The starting design was an antibody Fv modelled against a DUF1398 family protein from Bacillaceae, lying across a helical face and its neighbouring loops.

Target sequence: MLDELSQRGINEYEIEVATGQATYKGVYKEFKTDSQVNLVVSDNFNRKKVLAAIANISLPFLAFLQEIAEAGIVSYRVLIQEKKVLYLGARGEEIEEQLKI

Starting design: VH: DVQLQESGPSLVKPSQTLSLTCSVTGDSITNDRWSWIRKFPGNRLEYMGFVNSSGDAKYNPSLKSRISITRDTSKNQYYLDLNSVTTEDTATYYCANKNLKYWGQGTLVTVSA VL: DIVLTQSPATLSVTPGNSVSLSCRASQSVDTLLHWYQQKSHESPRLLIKYATFRMSGIPSRFSGSGSGTDFTLSINSVETEDFGMYFCQQSYQQPRTFGGGTKLEIK

Here is the predicted structure of the unmutated complex.
């Protein structure tokens, strides 16, 4: 998936955790998907819960969103060239995940 | 290990306010979000609402402005106030964390004249 | 509100036999469906999260399946400690809602 996005000129995308809405950004284009869900994001940031959700590769997408919403993540950005993910909390908390090829 | 215990009156008259306390031990209430659930006669469960770590609350629309969920971090307690009760509010009331992993034992509240 | 319909209302079983409990949602809840057990005079216990993910400490005889609108809790080789009430609960849409429950009782 990341290779296909890069070939289409997309440099990054960001997921709004409460809604599942994605924003795809490239050099000359940006587009957003529709909202899929309306989750309640916790006002408690919990690093251990974020790391546990990341480690569970079998979670379906909306279950993953609910797990990180419960852990206090408001959004995450996938940086395609750098092959990493930045998870953001409401008060500036940040977790970085390095993606493996 | 987190433990929750409900307390309050077992009998409330119609039109009065039902007020319950949940005492939390084993963790600070600032480390989670906290909810109230009720179980009606006939086993129907209703999620009433929750209070955030910040003290803000969100409520089931079915309860509209009748419900208030508040907390006192110095006592490690949170509270339910349900206004203008009727006999249809007779239920076993549970406190629980927001994700419904930790539950109190429940307290029966009867609304009767 | 999303309505969860559980069937059967009561399920009588001889220990050692296997059972399946049904939960049907009035609209899709994706995988955001959870199962609880409540024994007499006890608080509810979360058994399965996200339709299929068994909680730590829950015996492997419990399993969950389904997505969308149709969900099943299966108990292989029922033990006497398993008798009680079982509820499904959705977290897809606020407010969270519960099914009406299935009572599992000894035959």
């Amino acid at each position: 998936m990341l290779d296909e996005l890069s070939q289409r000129g997309i440099n990054e995308y960001e997921i709004e955790v409460a809604t599942g809405q994605a924003t795809y950004k490239g050099v000359y284009k940006e587009f957003k998907t529709d909202s899929q869900v309306n989750l309640v994001v916790s006002d408690n940031f919990n690093r251990k819960k974020v790391l546990a959700a990341i480690a569970n590769i079998s979670l379906p997408f909306l279950a993953f969103l609910q797990e990180i919403a419960e852990a206090g993540i408001v959004s995450y950005r996938v940086l395609i060239q750098e092959k990493k993910v930045l998870y953001l909390g409401a008060r500036g908390e940040e977790i970085e995940e390095q993606l493996k090829i | 290990d987190v433990q929750l215990q409900e307390s309050g009156p077992s009998l409330v008259k119609p039109s009065q306010t039902l007020s319950l306390t949940c005492s939390v031990t084993g963790d600070s209430i600032t480390n989670d979000r906290w909810s109230w659930i009720r179980k009606f006669p006939g086993n129907r469960l209703e999620y009433m609402g929750f209070v955030n770590s910040s003290g803000d609350a969100k409520y089931n629309p079915s309860l509209k402005s009748r419900i208030s969920i508040t907390r006192d971090t110095s006592k490690n307690q949170y509270y339910l106030d349900l206004n203008s009760v009727t006999t249809e509010d007779t239920a076993t009331y549970y406190c629980a964390n927001k994700n419904l992993k930790y539950w109190g034992q429940g307290t029966l509240v009867t609304v009767s004249a | 509100d999303i309505v969860l319909t559980q069937s059967p209302a009561t399920l009588s079983v001889t220990p050692g036999n296997s059972v399946s409990l049904s939960c049907r949602a009035s609209q899709s809840v994706d995988t955001l469906l959870h199962w609880y057990q409540q024994k007499s005079h006890e608080s509810p216990r979360l058994l399965i999260k996200y339709a299929t993910f068994r909680m730590s400490g829950i015996p492997s005889r419990f399993s969950g399946s389904g997505s969308g609108t149709d969900f099943t809790l299966s108990i292989n080789s029922v033990e006497t400690e398993d008798f009680g009430m079982y509820f499904c609960q959705q977290s897809y849409q606020q407010p969270r809602t519960f099914g009406g429950g299935t009572k599992l009782e000894i035959k």

Residues are numbered sequentially along each chain, not by an antibody scheme. The heavy chain hydrogen-bonded to target loop residues Asp43 and Asn44, while the light chain covered much of the target from Ser58 to Glu67. Light-chain Lys49 and Tyr50 engaged target Glu67, and heavy-chain Arg33 and Lys98 joined light-chain Arg96 in salt bridges to target Glu70. All structures and binding outcomes here were computed, not measured.

## Mutant 1

With heavy-chain Asn99Pro and light-chain Thr31Glu, predicted binding fell sharply. The original residues had rested against target Glu70 and Pro60, respectively. No reliable complex emerged to show which substitution was responsible, and the starting design remained the reference.

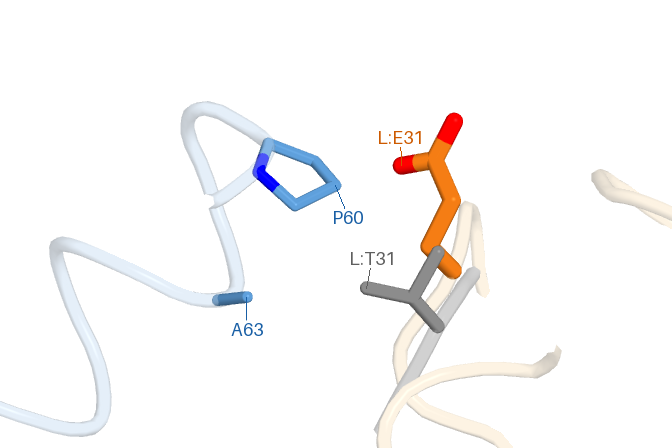
Light-chain Thr31Glu is shown with the old side chain in gray, the new one in orange, and target Pro60 and Ala63 in blue. Throughout, dashed lines are the polar contacts of just the one model drawn; the text follows the consensus of the predictions, so the two can differ.

## Mutant 2

When heavy-chain Ser54Arg and light-chain Leu32Ile, His34Met and Tyr92Val were made, the Fv was predicted to bind far worse. Heavy-chain Ser54 had hydrogen-bonded to target Asp43, and light-chain Tyr92 to the target Gln36 backbone. Removing both hydroxyls may have contributed, but the mutant could not be placed reliably.

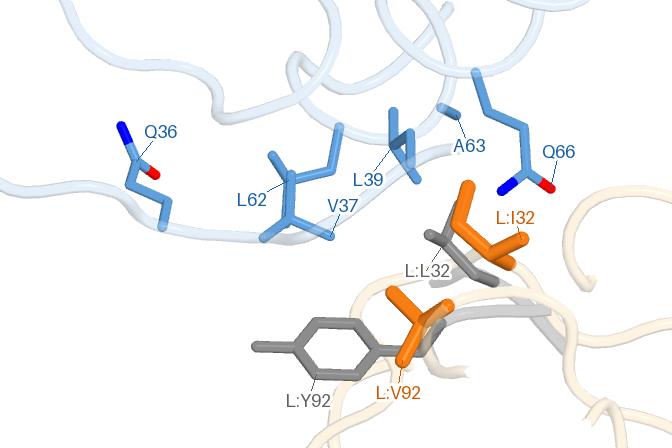
Light-chain Tyr92Val and Leu32Ile are overlaid on the reference pose beside target Gln36, Val37, Ala63 and Gln66.

## Mutant 3

For light-chain Tyr50His and Ser91Asn, the direction of predicted binding was steeply downward. The tyrosine had lain along the target helix and hydrogen-bonded to its Glu67, while the serine bonded to target Gln66. Both replacements were polar but differed in reach, a possible explanation that the uncertain pose could not confirm.

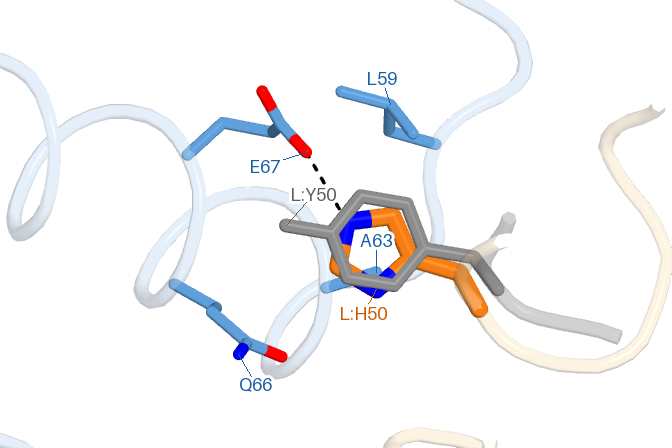
Light-chain Tyr50His is shown with target Ala63, Gln66 and Glu67.

## Mutant 4

Grafting heavy-chain Asn99Lys and light-chain Leu32Met onto the reference greatly loosened its predicted grip. The asparagine had contacted target Glu70, and the leucine target Ala63 and Gln66. Although lysine offered a charge complementary to the glutamate, no dependable binding mode was found.

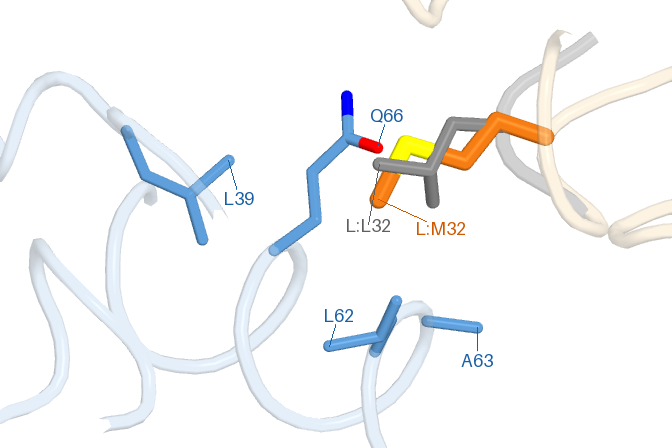
Light-chain Leu32Met is shown with target Leu62, Ala63 and Gln66.

## Mutant 5

In the case of heavy-chain Phe50Tyr with light-chain Asp30Val, Leu32Gln and Tyr92His, predicted binding suffered badly. The three light-chain residues had covered target Leu62, Ala63 and Val37. Glutamine and histidine may have suited this nonpolar surface poorly, though their contacts were unresolved.

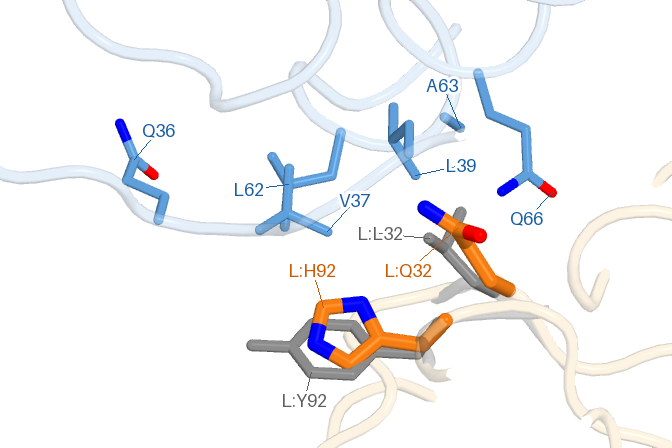
Light-chain Leu32Gln and Tyr92His are overlaid on the reference pose near target Val37, Leu62 and Ala63.

## Mutant 6

Introducing heavy-chain Asn52Gln and Ser54Leu with light-chain Tyr50Arg and Phe53Leu gave much looser predicted binding. These substitutions altered two polar neighbours of target Asp43 and removed two aromatic rings that had covered the target between Ser58 and Glu67. Without a credible pose, the cause remained open.

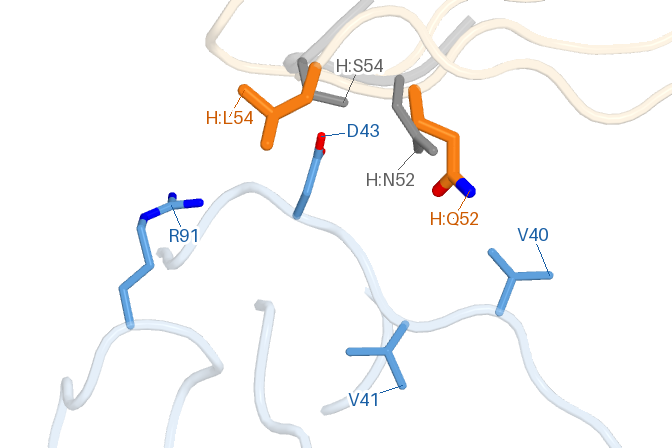
Heavy-chain Ser54Leu and Asn52Gln are overlaid on the reference pose near target Val41, Asp43 and Arg91.

## Mutant 7

With heavy-chain Thr30Trp and light-chain Lys49Arg, predicted binding went down. The tryptophan kept the backbone hydrogen bond to target Asn44. The arginine bridged target Glu70 as well as Glu67, but heavy-chain Arg33 and Lys98 lost their bridges to Glu70, suggesting competition for one carboxylate. Light-chain Ser91 also lost its backbone bond to target Gln66.

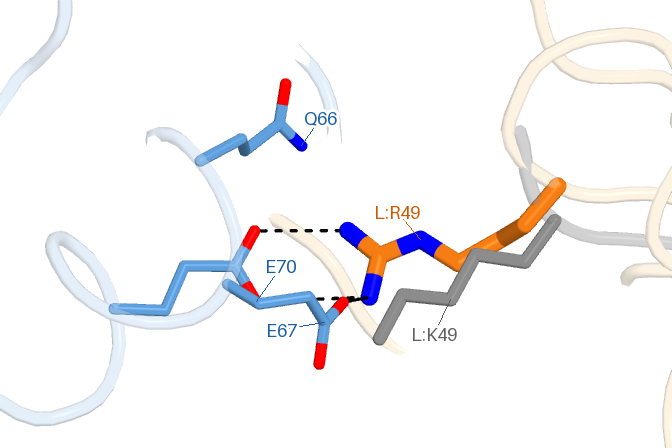
Light-chain Lys49Arg is shown with target Gln66, Glu67 and Glu70.

## Mutant 8

When heavy-chain Asn31Arg and Asp32Asn were made, the Fv was predicted to bind worse. Heavy-chain position 31 lost its backbone hydrogen bond to target Asn44, which both new residues only grazed. Heavy-chain Ser53 lost its backbone bond to target Asp43, and heavy-chain Lys98 gave up its bridge to target Glu70 and approached the like-charged target Lys49.

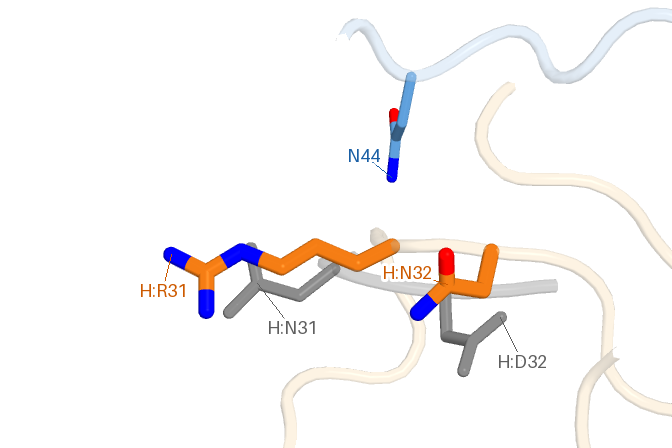
Heavy-chain Asn31Arg and Asp32Asn are shown with target Asn44.

## Mutant 9

For heavy-chain Asn31Ser and Asn99Ile with light-chain Leu32Phe and Ser91Phe, predicted binding moved sharply downward. Both light-chain positions had contacted target Gln66, the serine through hydrogen bonds. Two phenyl rings may have crowded that site, but no trustworthy pose was available to check this.

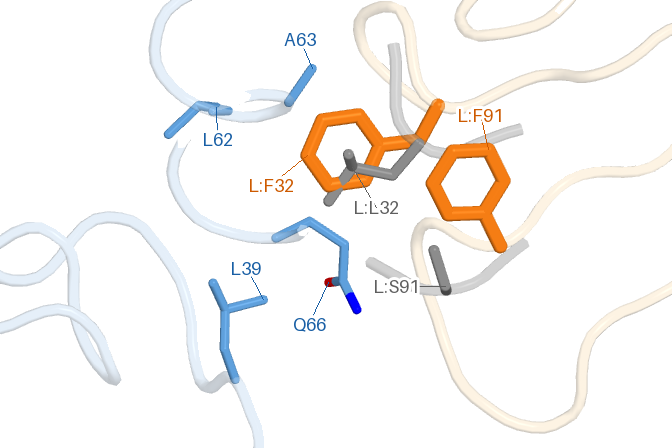
Light-chain Leu32Phe and Ser91Phe are shown with target Leu62, Ala63 and Gln66.

## Mutant 10

Grafting heavy-chain Phe50Gly and Asn99Pro and light-chain Phe53Leu and Tyr92Val onto the reference greatly weakened its predicted hold. Three aromatic rings were removed, from beside target Val40, Pro60 and Val37, possibly reducing surface coverage. The new contacts could not be established, and the starting design was still the reference.

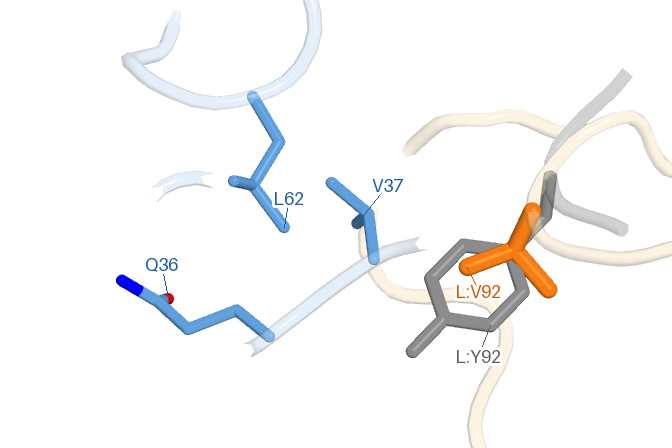
Light-chain Tyr92Val is shown with target Gln36, Val37 and Leu62.

## Mutant 11

In the case of heavy-chain Lys98Phe and Asn99Pro, predicted binding improved. Proline maintained the packing against target Glu70, whereas phenylalanine only brushed it. That glutamate lost its bridges from heavy-chain Lys98 and light-chain Arg96, and heavy-chain Asp32 brought a like charge close. Heavy-chain Arg33 gained a hydrogen bond to the target Val40 backbone, but the contacts did not readily explain the improvement. This mutant became the reference.

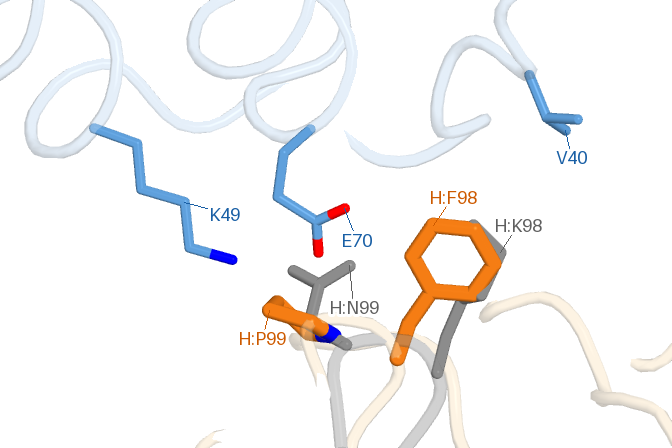
Heavy-chain Asn99Pro and Lys98Phe are shown with target Val40, Lys49 and Glu70.

## Mutant 12

Introducing light-chain Lys49Arg and Tyr92Asn gave tighter predicted binding. The asparagine exchanged tyrosine's contacts with target Gln36 and Val37 for a backbone-to-backbone hydrogen bond with target Asn38, and heavy-chain Phe98 settled against target Val40. The arginine again bridged target Glu67 and Glu70, while heavy-chain Arg33 lost its bridge. Unlike in mutant 7, there was no heavy-chain Lys98 to displace, which may have lowered the cost. Both substitutions were carried forward.

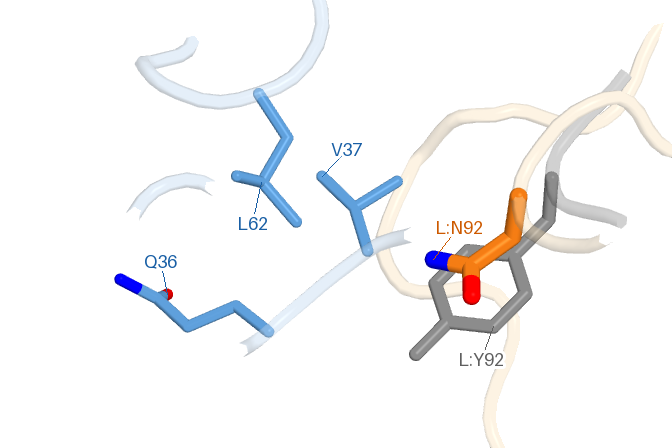
Light-chain Tyr92Asn is shown with target Gln36, Val37 and Leu62.

## Mutant 13

With heavy-chain Asn31Tyr and light-chain Tyr50Phe, predicted binding dropped steeply. The new tyrosine gained a backbone hydrogen bond to target Asn44. The phenylalanine preserved the ring packing but lost the hydrogen bond to target Glu67, making the missing hydroxyl the likelier cause, although it was not tested alone. Neither substitution was kept.

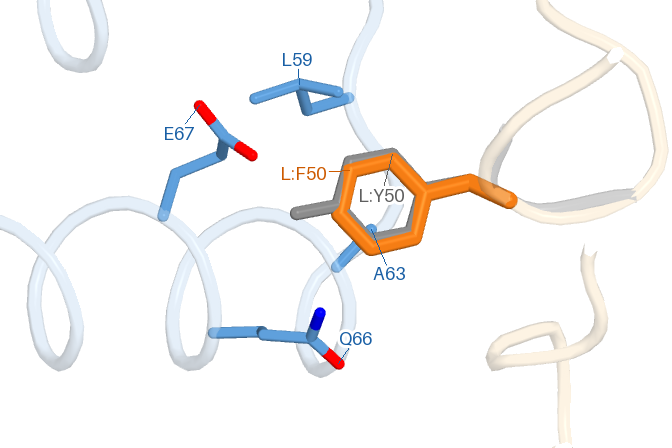
Light-chain Tyr50Phe is shown with target Leu59, Ala63, Gln66 and Glu67.

## Mutant 14

When heavy-chain Arg33Lys and light-chain Ala51Val, Phe53Tyr and Asn92Val were made, the Fv was predicted to bind better. The lysine formed a salt bridge with target Asp43 and hydrogen-bonded to the target backbone at Val41 instead of Val40. Heavy-chain Asp32 gained bonds to target Ser42 and Asp43, while heavy-chain Thr30, Asn52 and Ser54 lost contacts with that loop.

In the light chain, Tyr53 added hydrogen bonding to target Ser58, Val92 kept the backbone bond to target Asn38 and added nonpolar contact with target Val37, and Val51 made no lasting contact. All four substitutions entered the reference, though their contributions could not be separated.

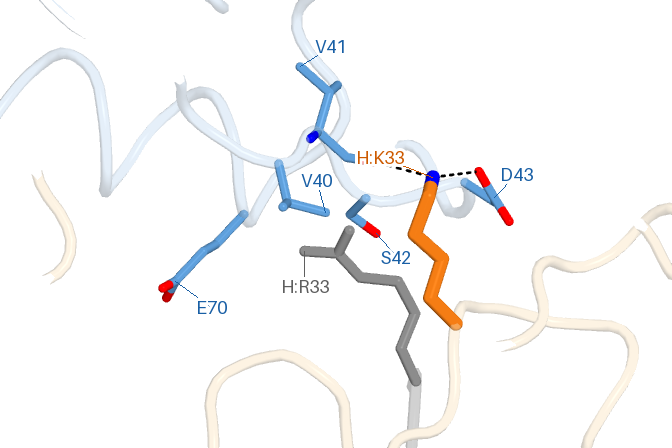
Heavy-chain Arg33Lys is shown with target Val40, Val41, Ser42 and Asp43.

## Mutant 15

For heavy-chain Pro99Tyr and light-chain Val92Ala, the direction of predicted binding was downward. Tyrosine still lay against target Glu70, and alanine kept the backbone bond to target Asn38 but no longer reached target Val37. Heavy-chain Asp32 also lost its bonds to target Ser42 and Asp43. These losses apparently outweighed contacts regained nearby, and the reference was retained.

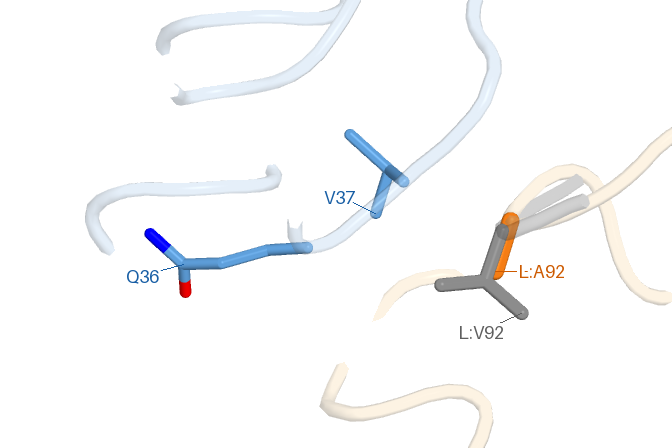
Light-chain Val92Ala is shown with target Gln36 and Val37.

## Final design and target preferences

Mutant 14 was the best design and was predicted to bind far better than the start, with a confidently modelled interface. It carried heavy-chain Arg33Lys, Lys98Phe and Asn99Pro, and light-chain Lys49Arg, Ala51Val, Phe53Tyr and Tyr92Val.

Final design: VH: DVQLQESGPSLVKPSQTLSLTCSVTGDSITNDKWSWIRKFPGNRLEYMGFVNSSGDAKYNPSLKSRISITRDTSKNQYYLDLNSVTTEDTATYYCANFPLKYWGQGTLVTVSA VL: DIVLTQSPATLSVTPGNSVSLSCRASQSVDTLLHWYQQKSHESPRLLIRYVTYRMSGIPSRFSGSGSGTDFTLSINSVETEDFGMYFCQQSVQQPRTFGGGTKLEIK

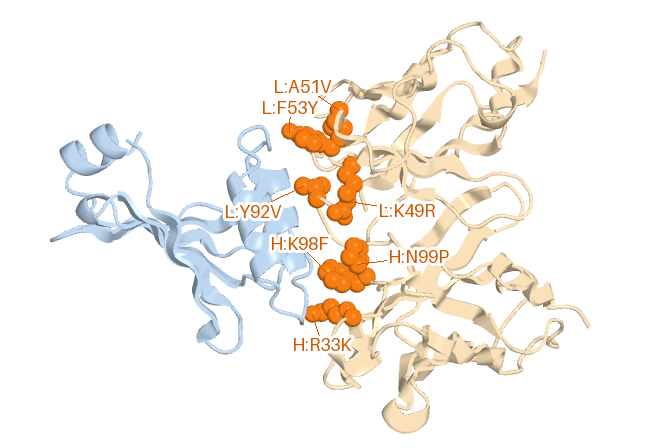
The final complex is shown with the target in pale blue, the binder in pale orange, and side chains that differ from the start as orange spheres.

On the light chain, the predictions favored Arg49 spanning target Glu67 and Glu70, and tyrosines at 50 and 53 that combined ring packing with hydrogen bonds to target Glu67 and Ser58. They also favored keeping light-chain Leu32 and the small, polar Ser91 against target Gln66, with a compact hydrophobic residue such as valine at light-chain 92 to reach target Val37. On the heavy chain, they favored Asp32, Lys33 and Ser53 as polar partners for the target loop around Asp43, an aromatic Phe98 against target Val40, and Pro99 beside target Glu70.

Because substitutions were always tested in groups, these preferences remain inferences, and several retained substitutions also appeared in poorer mutants. Within that limit, the predictions argued against removing the light-chain Tyr50 hydroxyl, replacing light-chain Leu32, enlarging light-chain Ser91, trimming light-chain 92 to alanine, or crowding more positive charges around target Glu70.